Client: An arginine sits on a loop of my target site, alongside hydrophobic residues from nearby strands. The target is the PGDYG protein from Pseudomonadota, possibly one domain of it, and the binder is an antibody Fv.

Target: MPMLADIDLRSDPAAAFYLKHEVVDVVFATEPGELISREGPNRYQPGDALITSRGGDRWCVSRDRFDPKYEAVPPLAHGQDGAYRNKPIPVLAREMHEAFSIARSAGGDVLHGKPGDWLMQYAPGDYGITERARFEQVYRPLQD

Starting design: VH: QITLKESGPTLVKPTQTLTLTCTVSGFLPPNYKDHWIRQPPGKALEWLGVIDNKGDTTYNAAFMSRLTITKDNSKNQVVLTMNNMDPVDTATYYCARQEGHYINLAYWGQGTLVTVSS VL: DIQMTQSPSSLSASVGDRVTITCKASQDIYFFLAWYQQKPGKAPKLLIYDATTRETGVPDRFSGSGYGTDFTFTISSLQPEDIATYFCQQGPTKRNTFGQGTKLEIK

Predicted starting complex, target first:
Amino acid sequence: MPMLADIDLRSDPAAAFYLKHEVVDVVFATEPGELISREGPNRYQPGDALITSRGGDRWCVSRDRFDPKYEAVPPLAHGQDGAYRNKPIPVLAREMHEAFSIARSAGGDVLHGKPGDWLMQYAPGDYGITERARFEQVYRPLQD
Amino acid sequence: QITLKESGPTLVKPTQTLTLTCTVSGFLPPNYKDHWIRQPPGKALEWLGVIDNKGDTTYNAAFMSRLTITKDNSKNQVVLTMNNMDPVDTATYYCARQEGHYINLAYWGQGTLVTVSS
Amino acid sequence: DIQMTQSPSSLSASVGDRVTITCKASQDIYFFLAWYQQKPGKAPKLLIYDATTRETGVPDRFSGSGYGTDFTFTISSLQPEDIATYFCQQGPTKRNTFGQGTKLEIK
Repeated sequence: MPMLADIDLRSDPAAAFYLKHEVVDVVFATEPGELISREGPNRYQPGDALITSRGGDRWCVSRDRFDPKYEAVPPLAHGQDGAYRNKPIPVLAREMHEAFSIARSAGGDVLHGKPGDWLMQYAPGDYGITERARFEQVYRPLQD
Repeated sequence: QITLKESGPTLVKPTQTLTLTCTVSGFLPPNYKDHWIRQPPGKALEWLGVIDNKGDTTYNAAFMSRLTITKDNSKNQVVLTMNNMDPVDTATYYCARQEGHYINLAYWGQGTLVTVSS
Repeated sequence: DIQMTQSPSSLSASVGDRVTITCKASQDIYFFLAWYQQKPGKAPKLLIYDATTRETGVPDRFSGSGYGTDFTFTISSLQPEDIATYFCQQGPTKRNTFGQGTKLEIK
């Protein structure tokens, strides 16, 4: 399994820019409390965004971290409970056809990909892996 | 590394056709786009157009009626042809290379001044 | 077509000053914004691409920020060799547009 080094998808002809289009349900907390995420109980404070994905995963995000990353789905106004989507931030991605590994960042964890996984480059030196079914569900090519 | 160099006439008369050649040398990755940009003396840069490695072009709308960009892959050359030159077209003409999936122009030629006058 | 409005048109500053230049796009260009330095008689030199990423070999006193329509270029501590004209450039489409430039002088 090759460890990828010196990767820059900007130079890779198989790579292109994609936008993430995922809709989540958001409730803004009015009381302190706790929700169960995949990683266990997470505490939240009044004002925090309580997010539920369409797959049923739940997590909470402070309002200051939520506002720059999400936008309300019209006609909802930002700050109301309802449907939100990620703000459109282009990411370089390519499909990988063989198993691979790559460091998430300099000195970061090593990520392991399978054939069919998508290699993500969020910035030079900042990588991720998205499984094919997930990628096809939530990413769309950026139109030129 | 990659070097770009513009060549062609430095003096053109009004109404004539300008032809400039950009010769690209050095190691060349397969995924690139080549641009032509000009700069009238003392003024801002004006983007003219782009050609990709497959030969597909996009032009600045203000120039598309008289502008053609072509390439000769056997000579690693990109050619600008601009018809019906006018004194307002006096400028330094640059070619530049865009690497990969980007908006950045990392490699520029030195530029060639083209004067349009009688 | 996307218009790029660059401010200010000219700027005087002292060595050591923090310098800020802005570009505003007429529509959302995400992070597809580059900054160039052009010294008299020379071709432009790429400094910043993708709004915030420094090109290899560019000193860390040069930085970029912004997303969408409003972008800022900063020199944290001006040096004498930074006298130049600075341009922004957008290109999220096949067409490209340069800002009109900011002439930076040392007073």

How do they meet?

Consultant: Every structure and outcome here comes from computational prediction, with nothing measured in a lab. Numbering runs sequentially along each chain, not by an antibody scheme, and binder residues are labelled heavy or light.

Your arginine is target R10. In CDR-H3, heavy H101 hydrogen-bonds to it backbone to backbone, and heavy Y102 rests against it. In CDR-L1, light Y30, F31 and F32 cover a patch formed by target F17, L19, P88, I89, P90 and L142.

Client: How does the light P92Y mutant stack up against the start, our first baseline?

Consultant: Roughly level in predicted binding, so the baseline stays. The CDR-L3 proline grazes target D144, whereas tyrosine lies against target L142. Heavy H101 also gains packing with target R10, but the added contact brings no clear benefit.

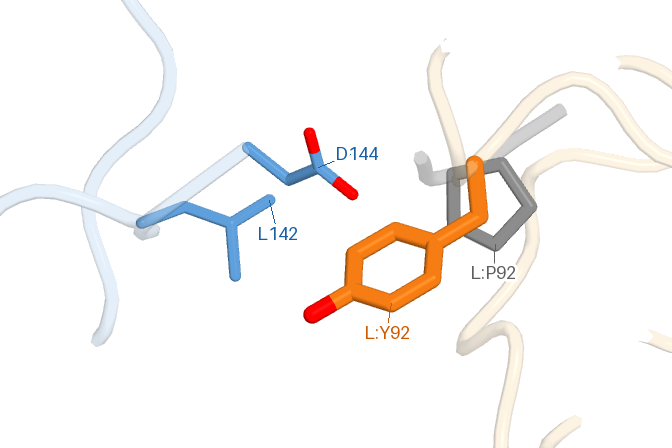
Light P92Y near target L142 and D144, with the old side chain gray, the new one orange and target residues blue. These views use one predicted model apiece and draw its polar contacts as dashes; the text goes by what most predictions agree on, which may be fewer bonds.

Client: Is binding impaired by light F32I?

Consultant: Yes, severely in the prediction, and the edit is dropped. Phenylalanine meets target F17, P90 and L142; with isoleucine, the binder cannot be placed reliably. Both are hydrophobic, so the broad, flat ring probably matters.

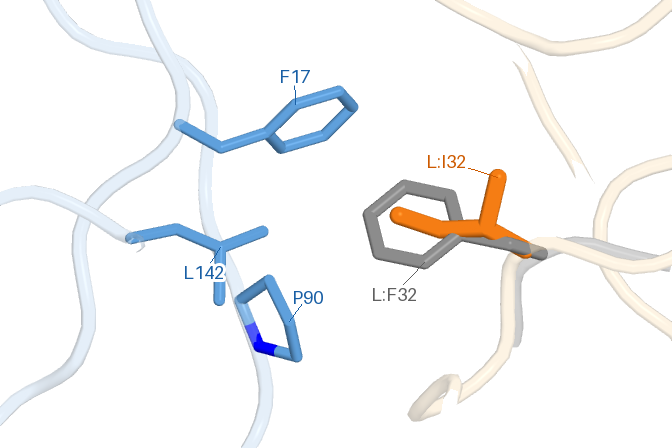
Light F32I with target F17, P90 and L142.

Client: How do heavy L105I and light T93S affect the thermodynamic favourability of binding?

Consultant: It is computed to be about the same, and neither is kept. Heavy 105 in CDR-H3 makes no lasting contact either way, and both small hydroxyl residues at light 93 only brush target D144. Target R10 gains packing from heavy H101 and loses it from framework residue light Y49.

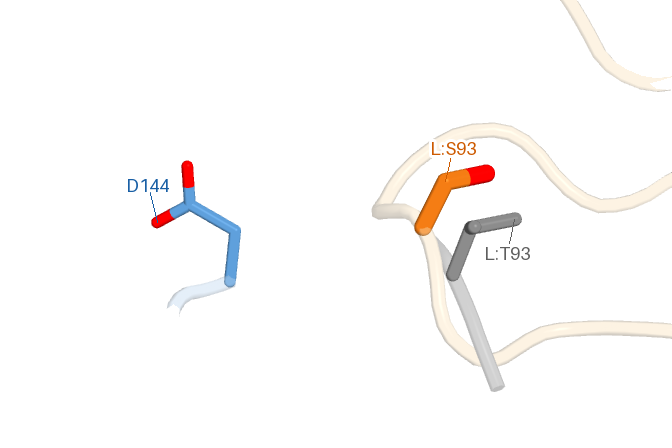
Light T93S beside target D144.

Client: Were the binder to carry light Y30I, how would it fare?

Consultant: Far worse than the baseline, by prediction, so tyrosine stays. Its ring spans target L19, P88, P90 and L142, while the mutant has no dependable modelled placement. A shorter, branched side chain presumably cannot cover that surface, and aromatic faces pair well with prolines.

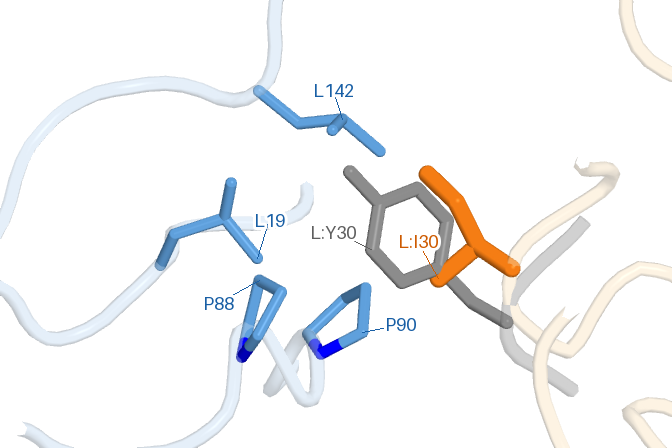
Light Y30I with target L19, P88, P90 and L142.

Client: True or false: heavy Y102E with light F32V changes binding very little.

Consultant: False; predicted binding deteriorates sharply, leaving the bound arrangement uncertain, and both are discarded. Glutamate could in principle pair with target R10, but the mutant gives up the ring beside that arginine and the ring on target F17, P90 and L142. Given light F32I, valine alone might explain the loss, so glutamate's effect is unknown.

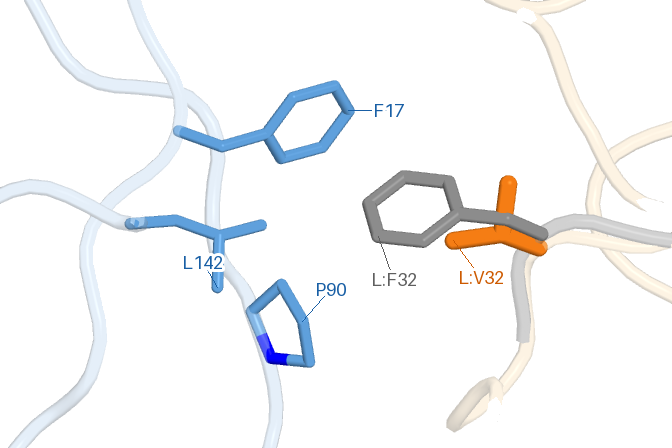
Light F32V, laid onto the earlier design's pose, with target F17, P90 and L142.

Client: How does heavy I103S compare with the baseline?

Consultant: Ahead of it in predicted binding, and it becomes the baseline. Neither side chain at this CDR-H3 position holds a target contact. Elsewhere, heavy H101 gains packing on target R10 as light Y49 loses it, and light T93 settles against target D144. The small polar serine may let the loop seat better, though that is an inference.

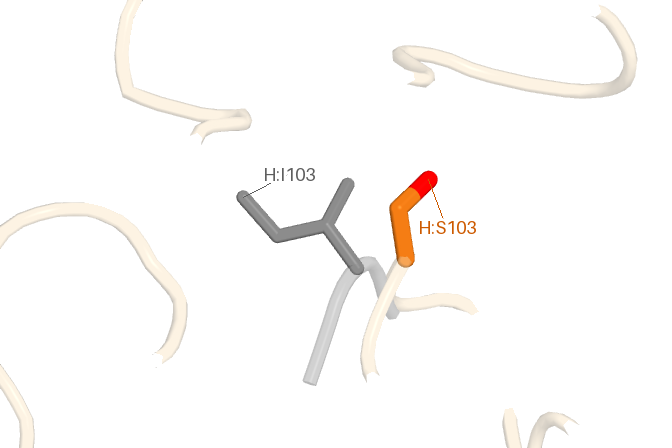
Heavy I103S, with no target residue close enough to be drawn.

Client: Do heavy N31S and light R95Q impair binding?

Consultant: Yes, predicted binding weakens, so neither is kept. In CDR-H1, heavy N31 leans on target P13, whereas the shorter serine only skims target S11. Light 95 in CDR-L3 has no stable contact before or after. Losing the proline contact is a plausible cause, but an indirect cost of light R95Q is also possible.

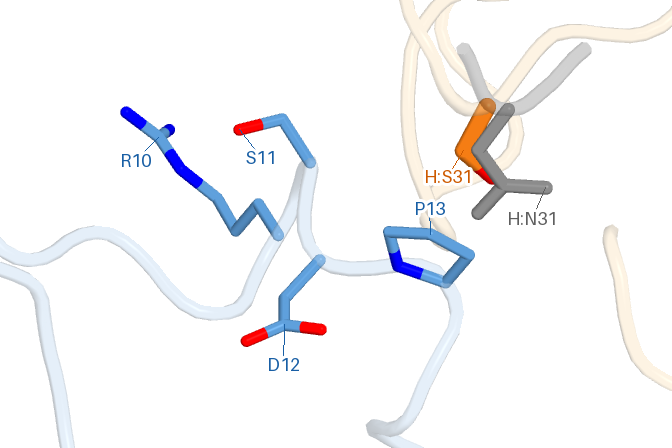
Heavy N31S beside target R10, S11, D12 and P13.

Client: What happens to the favourability of binding with heavy N31Y, heavy A106D and light I29V?

Consultant: It is predicted to go up, and all three enter the baseline. Heavy Y31 keeps the contact with target P13 and extends to target S11, as a larger side chain can. Heavy 106 and light 29 have no persistent contact in either form. Tyrosine offers the visible explanation, but the credit belongs to the set.

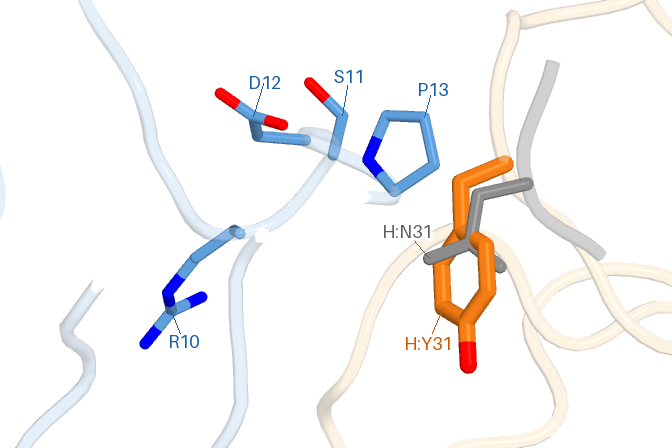
Heavy N31Y beside target R10, S11, D12 and P13.

Client: How would a binder carrying heavy H101I, light K94S and light R95H fare?

Consultant: It is expected to bind far worse, so the baseline holds. Heavy H101 nestles against target R10, A15, F17 and L92 and hydrogen-bonds to the backbone of target D12 and A15. Isoleucine, lacking polar ring nitrogens, keeps only the backbone bond to target R10 and touches target P13 instead.

Light S94 also loses the lysine's hydrogen bond and packing with target D144, and light H95 loses a faint contact there. New bonds from heavy Y102 to the target backbone do not compensate. The histidine looks important, although it isn't tested alone.

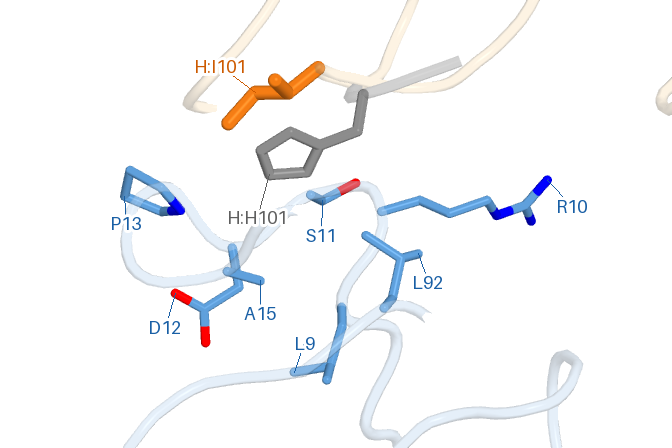
Heavy H101I with target residues including R10, D12, P13, A15 and L92.

Client: True or false: light Y30F with light D50Q makes little difference to binding.

Consultant: False; modelled binding declines, and both are dropped. Phenylalanine retains target L19, P90 and L142 but loses target P88, suggesting that the hydroxyl adds useful reach. In CDR-L2, light D50 has no steady contact, and glutamine only grazes target R10 and F17. Still, removing a negative charge near that arginine could contribute.

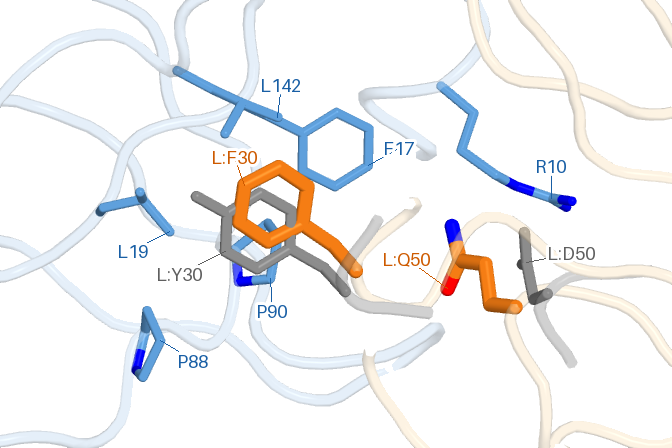
Light Y30F and D50Q with target R10, F17, L19, P88, P90 and L142.

Client: Where does light F31L stand against the baseline?

Consultant: Behind it in predicted binding, so phenylalanine stays. The ring lies against target F17 and P90, while leucine maintains no contact. Aromatic shape again seems to offer more than hydrophobicity alone.

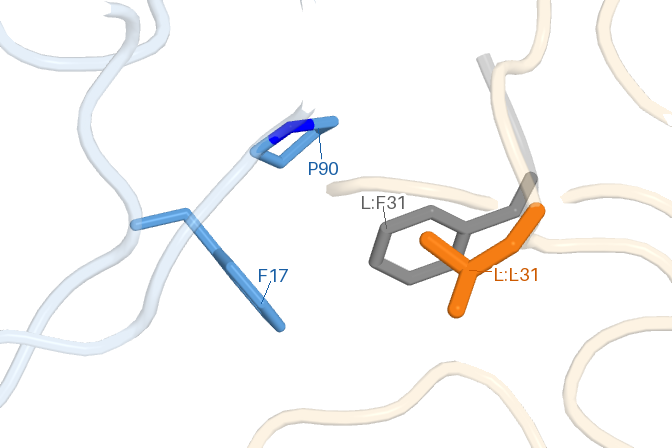
Light F31L with target F17 and P90.

Client: Is binding impaired by heavy Y31S, heavy H101Y and light D28W?

Consultant: Yes, according to the prediction, and none is carried forward. Heavy S31 trades packing on target S11 and P13 for a hydrogen bond to the S11 backbone. Light W28 loses the aspartate's slight touch on target P88.

Heavy Y101 behaves like the isoleucine, keeping the backbone bond to target R10 but exchanging the histidine's other contacts for target P13. Just any ring apparently won't reproduce that fit, though the blame may be shared.

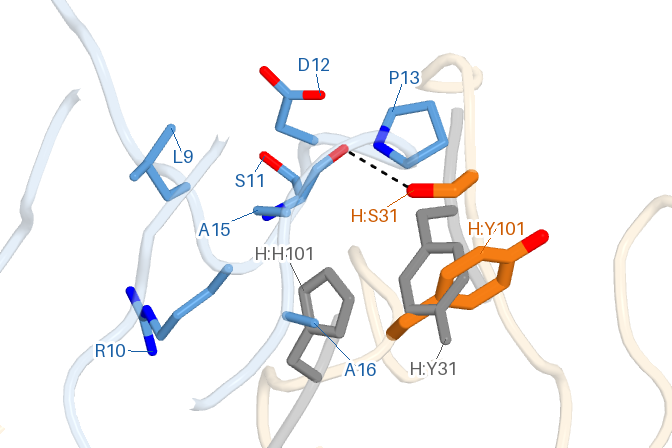
Heavy H101Y and Y31S with target residues including R10, S11, D12, P13 and A15.

Client: How is the favourability of binding affected by heavy Y102W and light P92I?

Consultant: It is essentially unaffected in the prediction, and the baseline stays. Tryptophan still rests on target R10 but lacks the tyrosine's contact with target F17. Light 92 skims target L142 and D144 either way. Some packing elsewhere lapses, including light K94 on target D144, at no evident net cost.

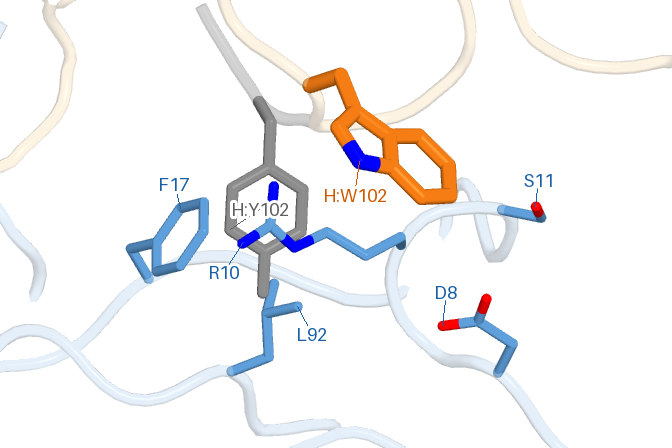
Heavy Y102W with target D8, R10, S11, F17 and L92.

Client: Were the binder to carry heavy Y31L and light N96F, how would it do?

Consultant: Better than the baseline in predicted binding, so both are kept. Leucine holds target P13, a reasonable nonpolar match, and releases target S11. Light 96 in CDR-L3 has no lasting contact as either residue. Heavy H101 gains a hydrogen bond to target R10, while it and heavy Y102 lose contact with target F17. These shifts don't reveal which edit helps.

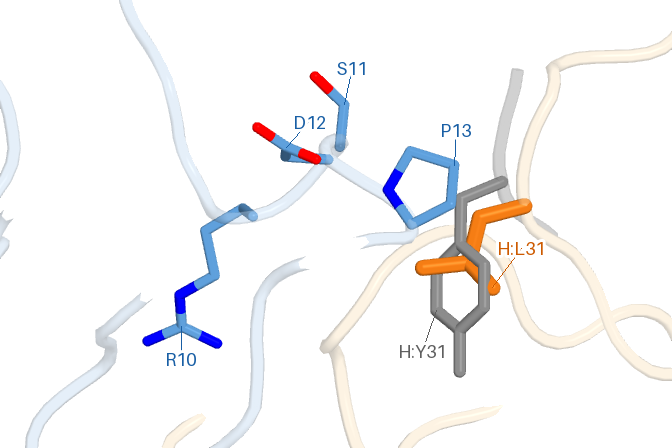
Heavy Y31L beside target R10, S11, D12 and P13.

Client: Which design ranks highest overall?

Consultant: That mutant, which has a confidently modelled interface and is predicted to bind far better than the start. It carries heavy N31L, I103S and A106D, plus light I29V and N96F.

Final design: VH: QITLKESGPTLVKPTQTLTLTCTVSGFLPPLYKDHWIRQPPGKALEWLGVIDNKGDTTYNAAFMSRLTITKDNSKNQVVLTMNNMDPVDTATYYCARQEGHYSNLDYWGQGTLVTVSS VL: DIQMTQSPSSLSASVGDRVTITCKASQDVYFFLAWYQQKPGKAPKLLIYDATTRETGVPDRFSGSGYGTDFTFTISSLQPEDIATYFCQQGPTKRFTFGQGTKLEIK

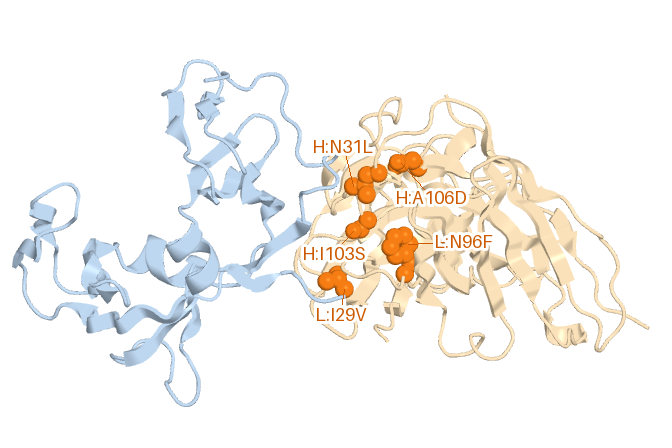
The whole final complex, with the target pale blue, the binder pale orange and side chains that differ from the start as orange spheres.

Client: So what does this target want from a binder?

Consultant: The predictions favor aromatic rings at light Y30, F31 and F32 over the patch around target F17 and P90. At the target R10 loop, they favor histidine at heavy 101 for hydrogen bonds to the backbone, with tyrosine or tryptophan at heavy 102. Light D50 seems worth keeping, since it forms a salt bridge with R10 in the final model.

Heavy 31 appears to suit a side chain that reaches target P13, such as leucine, and heavy 103 does better with serine than isoleucine. Light T93 and K94 cover target D144, while light 92 tolerates change. Above all, the predictions argue against aliphatic replacements for the CDR-L1 rings and, less conclusively, against replacing heavy H101 or shrinking heavy 31 to serine.